Changing an antibody against a RelE/ParE family toxin

The antibody covered a surface made of the target's first strand, the helix following it, part of a second helix, and a strand and tail near the C-terminus. The target was a type II toxin-antitoxin system toxin of the RelE/ParE family, from Actinomycetes. All structures and binding effects here were computed rather than measured, and could be mistaken.

Target sequence: MRVQLTRAAVADLEDAVHHYDQQAAGLGTEFLGAVDRVVERMLMFPDGAPPVDGFPGVRRARVRRFPYGVFYRPGPDALIILRVLHARRDVVGQVLGG

Starting Fv sequences: VH: QVQLQHSGGGLEQPGGSLRISCAASGFNFRVAIMSWVRQAPGKGLQWVSTIFGVKSLPHYADSVRGRFTVSRDTSKNMVYLQMNSLRVEDTALYYCVKLGRDFDFWGQGTLVTVSS VL: DIQMTQSPATLSVSPGETVTLSCRASQSVIGYLAWYRHKAGQAPMILVSGASTRASGAPARFSGSGYGTEFTLTITSLQSEDFAVYYCLQDLINPYTFGQGTKVEVK

Antibody residues are marked HC (heavy chain) or LC (light chain) and numbered sequentially along each chain; unmarked residues belong to the target. At the start, R7 made salt bridges with HC D104 and LC D91 and hydrogen bonds with LC Y36 and the HC G100 backbone. HC K98 paired with E14, and HC R101 with D12 and D15. Each mutant was compared with the parent, the best design up to that point.

HC K55->R/HC P58->T made predicted binding stronger. In CDR-H2, HC K55 had only grazed D36, whereas the arginine formed a salt bridge with it and packed against V39, plausibly helped by its longer reach. HC T58 gained a hydrogen bond to R2 through its backbone, which, unlike proline's, has an amide hydrogen. Either change could have contributed, and the mutant became the parent.

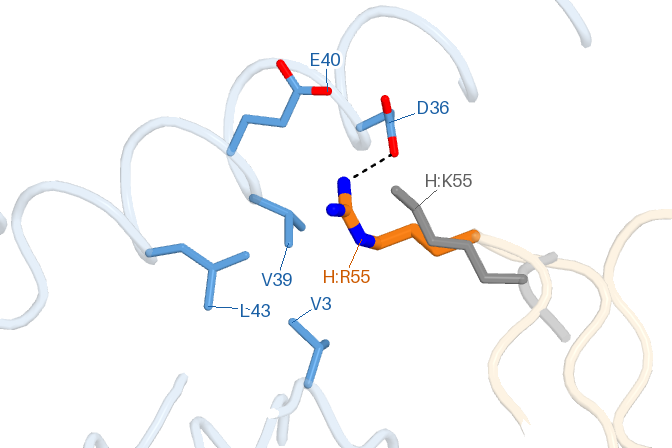
HC K55->R near D36, V39 and E40, with the old side chain gray, the new one orange and target residues blue. The close-ups each come from a single predicted structure, whose polar contacts are dashed; the text counts only contacts that most of the models share.

In the HC V31->I/LC D91->E mutant, modelled binding was as strong as in the parent. The larger HC I31 in CDR-H1 added L13 and V17 to the valine's contacts with E14 and L32, while LC E91 in CDR-L3 preserved the salt bridge to R7. Losses elsewhere, including the hydrogen bond from LC Y32 to L82, may have offset the extra packing. The parent was kept.

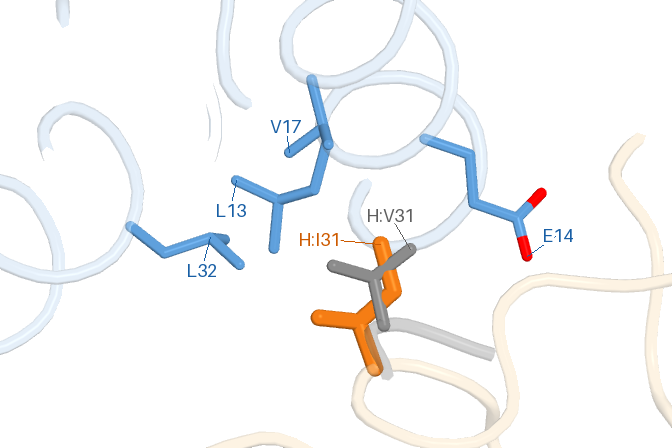
HC V31->I beside L13, E14, V17 and L32.

The HC I33->V/LC L89->Y mutant was predicted to bind less strongly than the parent and was dropped. HC position 33 still packed against V10, and LC position 89 remained marginal to R7. These contacts explained little, though the smaller valine may have filled its space less well, or the tyrosine may have crowded its neighbours.

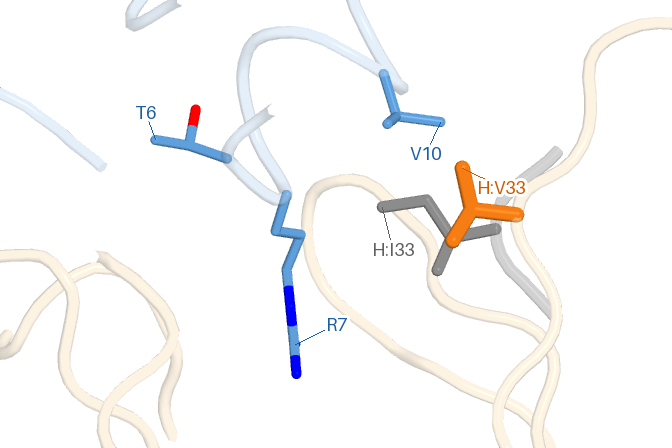
HC I33->V with T6, R7 and V10.

HC I33->M/HC F52->E/LC G31->N strengthened computed binding. The flexible methionine kept the packing on V10. HC F52 had lain against L5 and V10; the glutamate retained L5 and hydrogen-bonded to its backbone, a fitting partner for an exposed strand. In CDR-L1, where the glycine had scarcely reached L96, LC N31 packed on L96 and G97 and bonded to the G97 backbone. The new hydrogen bonds probably helped, and all three changes were carried forward.

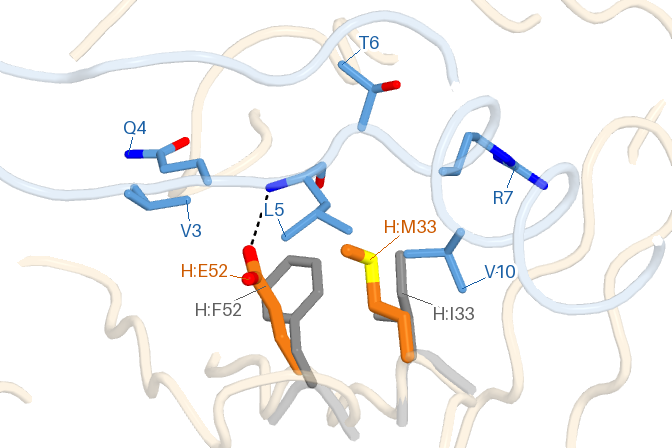
HC I33->M/HC F52->E near Q4, L5, R7 and V10.

In the HC L99->F/LC N94->Y mutant, expected affinity matched the parent's. HC F99 in CDR-H3 lay against R7 as the leucine had. LC Y94 kept its backbone hydrogen bond to Q4 and added packing there, but HC H59 lost contact with Q4, suggesting an exchange with no net gain. Neither change was adopted.

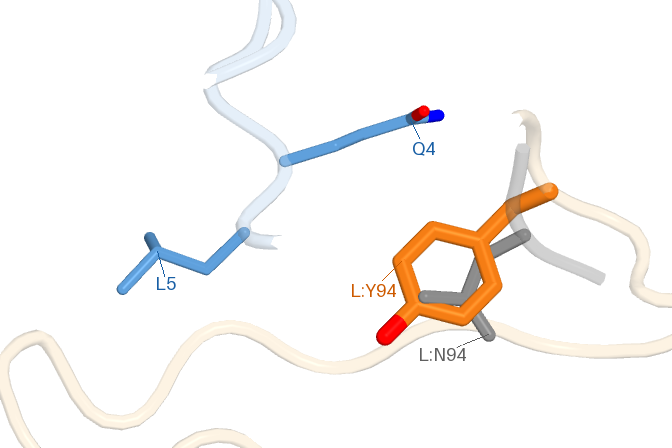
LC N94->Y beside Q4 and L5.

The HC G100->A/LC Y32->D mutant appeared in the model to bind about as strongly as the parent, which was retained. The alanine preserved the backbone bond to R7. The short aspartate lost all of the tyrosine's contacts with T6, L82 and G97. New packing of HC V54 on L5 and V39 may have compensated, or the tyrosine mattered less than its contacts implied.

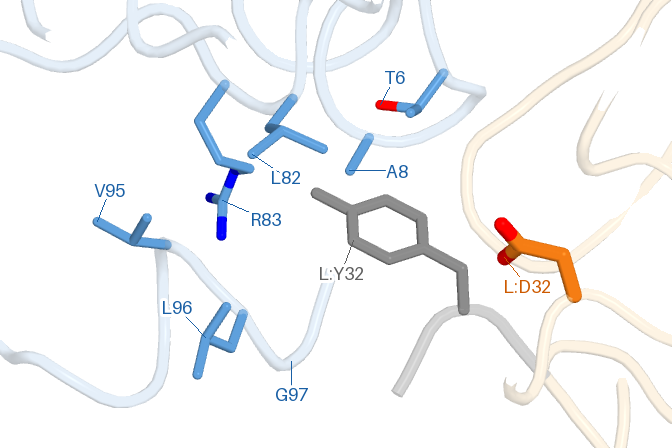
LC Y32->D with T6, L82 and G97.

HC M33->E/HC R55->G made predicted binding much weaker, and both changes were discarded. HC E33 still touched V10, but set a charge against a hydrophobic side chain where isoleucine and methionine had served. Glycine gave up the arginine's salt bridge to D36 and its packing on V39. Both effects were plausible costs, and they could not be separated.

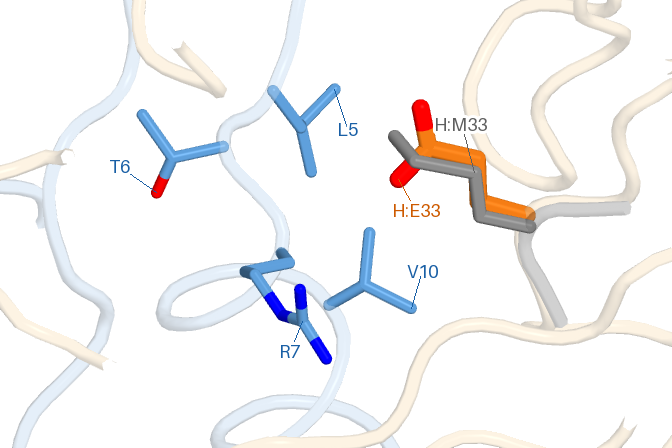
HC M33->E near L5, R7 and V10.

In the HC A32->Q/HC L57->P/LC D91->N mutant, computed binding was far weaker than in the parent. Asparagine resembles aspartate but lacks its charge, and LC position 91 lost its salt bridge and packing with R7. The proline lost the leucine's contact with V3, and the glutamine found no steady partner where alanine had brushed V10 and E14. The antibody also shifted on the target. The parent stood.

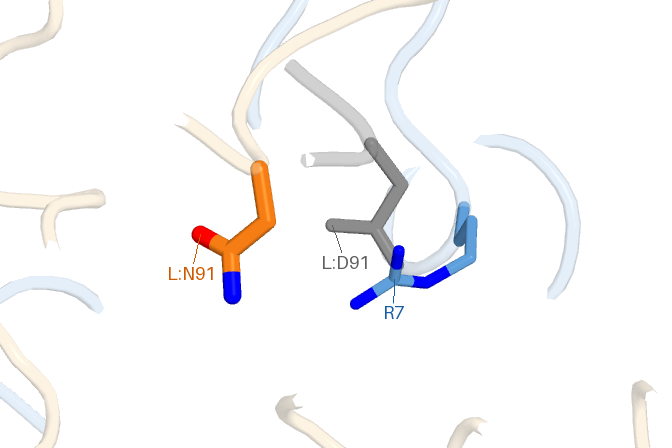
LC D91->N beside R7.

The HC V31->A/HC D104->V/LC Y96->H mutant was expected to bind less strongly than the parent and was set aside. HC A31 still packed on E14 and L32 and also touched V17. R7, however, lost its salt bridge with HC position 104, its backbone bond with LC position 96 and its hydrogen bond with LC Y36. This thinning of its polar partners was the likeliest cause.

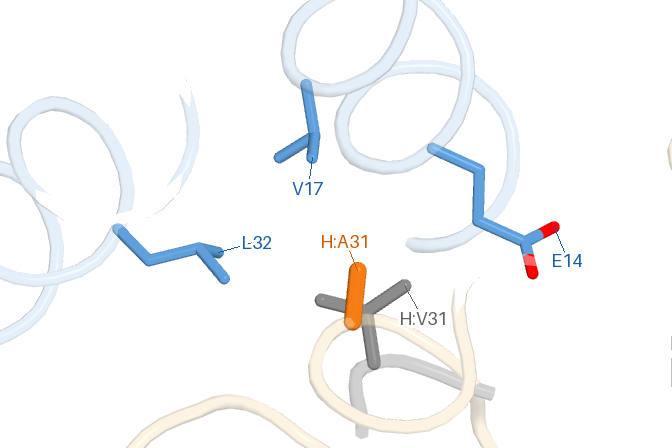
HC V31->A with E14, V17 and L32.

HC R101->Q/LC N31->M/LC L92->H weakened modelled binding. The neutral glutamine packed on A8 instead of A11 and gave up both salt bridges, to D12 and D15, which probably outweighed any relief from repulsion by R83. LC M31 kept the packing on L96 and G97 but lost the hydrogen bond, and LC H92 traded contact with I80 for a backbone bond to Q4. None was kept.

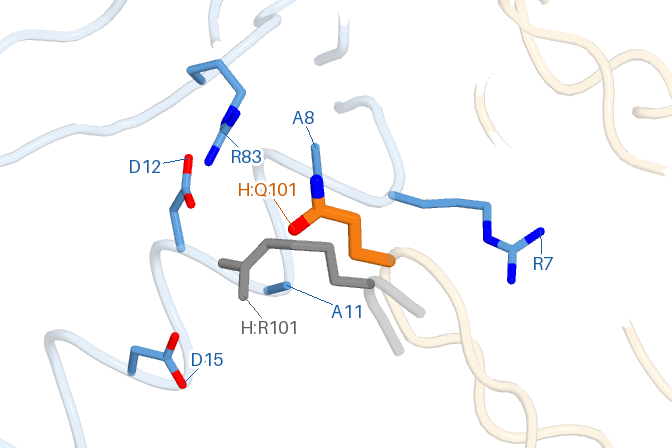
HC R101->Q near A8, A11, D12, D15 and R83.

In the HC L57->E/HC L99->F/HC G100->D mutant, predicted affinity was about equal to the parent's. HC E57 exchanged packing on V3 for a salt bridge with R2, and HC F99 again lay against R7. HC D100 kept the backbone bond to R7 but brought a negative charge close to E14. The attraction and repulsion may have cancelled, and the parent remained.

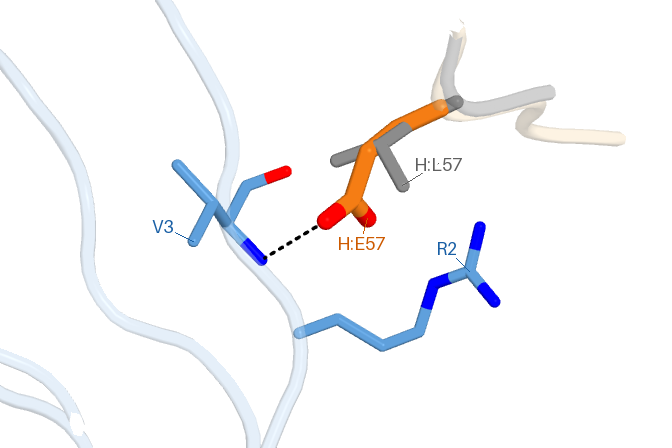
HC L57->E beside R2 and V3.

The HC S56->N/LC N94->Y/LC Y96->W mutant was computed to bind more strongly than the parent, and replaced it. HC position 56 had no steady contact before or after. LC Y94 packed on Q4 in place of a backbone hydrogen bond, while LC W96 lost the bond to the R7 backbone. These local contacts did not explain the gain, and LC N94->Y had earlier brought none alongside HC L99->F. The benefit may have been indirect, since HC V54 now packed on L5, and HC R55 on V3 and L5.

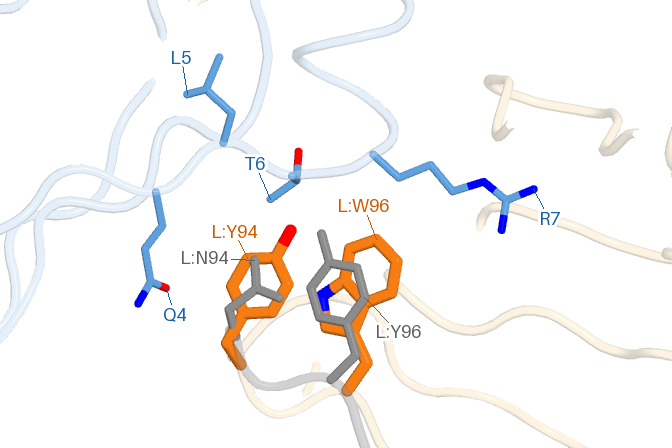
LC N94->Y/LC Y96->W with Q4, L5 and R7.

HC R30->S/HC G100->W/LC D91->Y made expected binding much weaker and was rejected. The serine lost only marginal contacts with T29 and L32, and the tryptophan kept the backbone bond to R7. LC Y91 packed on R7 and G98 and hydrogen-bonded to the G98 backbone, but could not form the salt bridge. The missing charge was a likely cause, although the added bulk and loosened CDR-H2 contacts may have contributed.

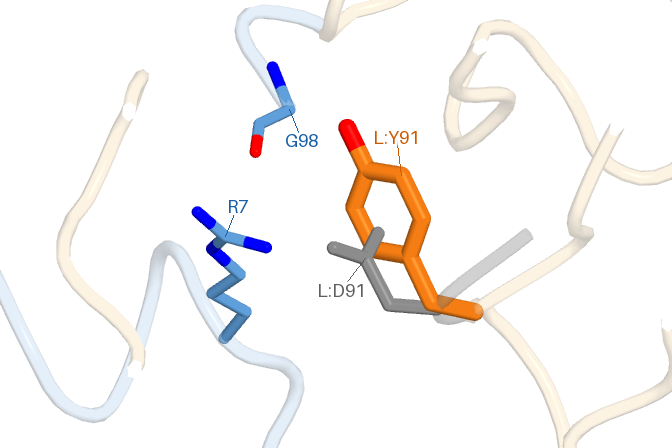
LC D91->Y beside R7 and G98.

In the HC V31->R/LC D91->N/LC Y94->I mutant, predicted binding was far weaker than in the parent, which was kept. The original residues had contacted E14, R7 and Q4, respectively. The mutant could not be placed reliably on the target, so its new contacts were unknown. Once more, however, a large loss accompanied removal of the acid at LC position 91.

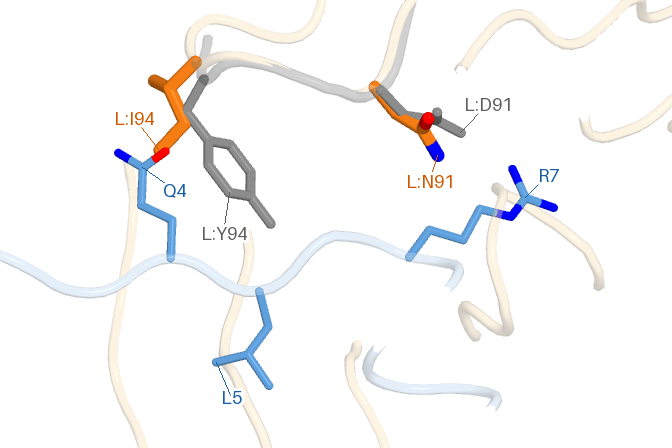
LC Y94->I/LC D91->N near Q4, L5 and R7, with the mutant laid onto the parent's pose.

The HC L57->S/HC D102->Y mutant seemed, by prediction, to bind about as strongly as the parent and was not adopted. The serine lost most of the leucine's contact with V3, HC position 102 stayed clear of the target, and HC T58 gained a backbone bond to R2. Packing from HC position 57 therefore appeared dispensable.

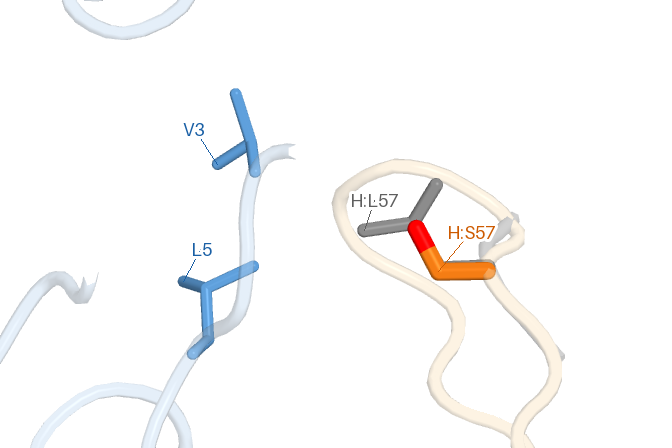
HC L57->S with V3 and L5.

The best design overall carried HC I33->M/HC F52->E/HC K55->R/HC S56->N/HC P58->T and LC G31->N/LC N94->Y/LC Y96->W. It was predicted to bind far more strongly than the starting antibody, with a confidently modelled interface.

Final sequences: VH: QVQLQHSGGGLEQPGGSLRISCAASGFNFRVAMMSWVRQAPGKGLQWVSTIEGVRNLTHYADSVRGRFTVSRDTSKNMVYLQMNSLRVEDTALYYCVKLGRDFDFWGQGTLVTVSS VL: DIQMTQSPATLSVSPGETVTLSCRASQSVINYLAWYRHKAGQAPMILVSGASTRASGAPARFSGSGYGTEFTLTITSLQSEDFAVYYCLQDLIYPWTFGQGTKVEVK

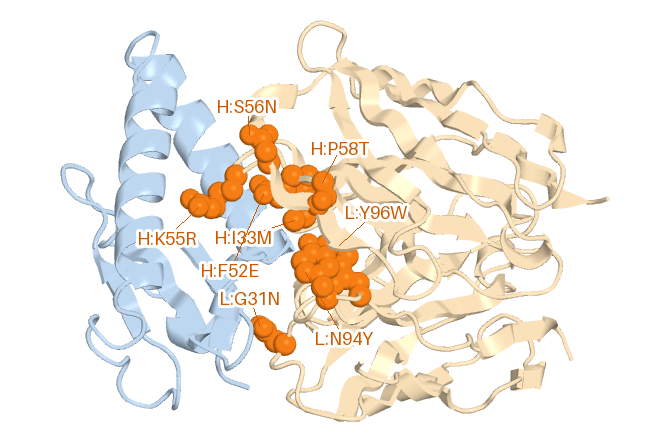
The final complex, with the target pale blue, the antibody pale orange and side chains differing from the start shown as orange spheres.

Although no change was tested alone, the predictions favored matching the charges on the target's first helix. R7 was best served by acids at LC 91 and HC 104, supported by LC Y36 and the HC 100 backbone. Glutamate was tolerated at LC 91, whereas every mutant without an acid there fared far worse. The acidic residues called for bases: HC R101 for D12 and D15, HC K98 for E14, and HC R55 for D36 and E40.

Around these pairs, the predictions favored methionine at HC 33 against V10, a nonpolar residue at HC 31, packing on V3 and L5 from HC 54 and HC 55, and asparagine at LC 31 to bond with the target's C-terminal backbone. HC 57, HC 99, HC 102 and LC 32 appeared more forgiving. The changes to avoid were those that neutralized the partners of R7, D12 or D15, and probably also an acid at HC 33 or glycine at HC 55.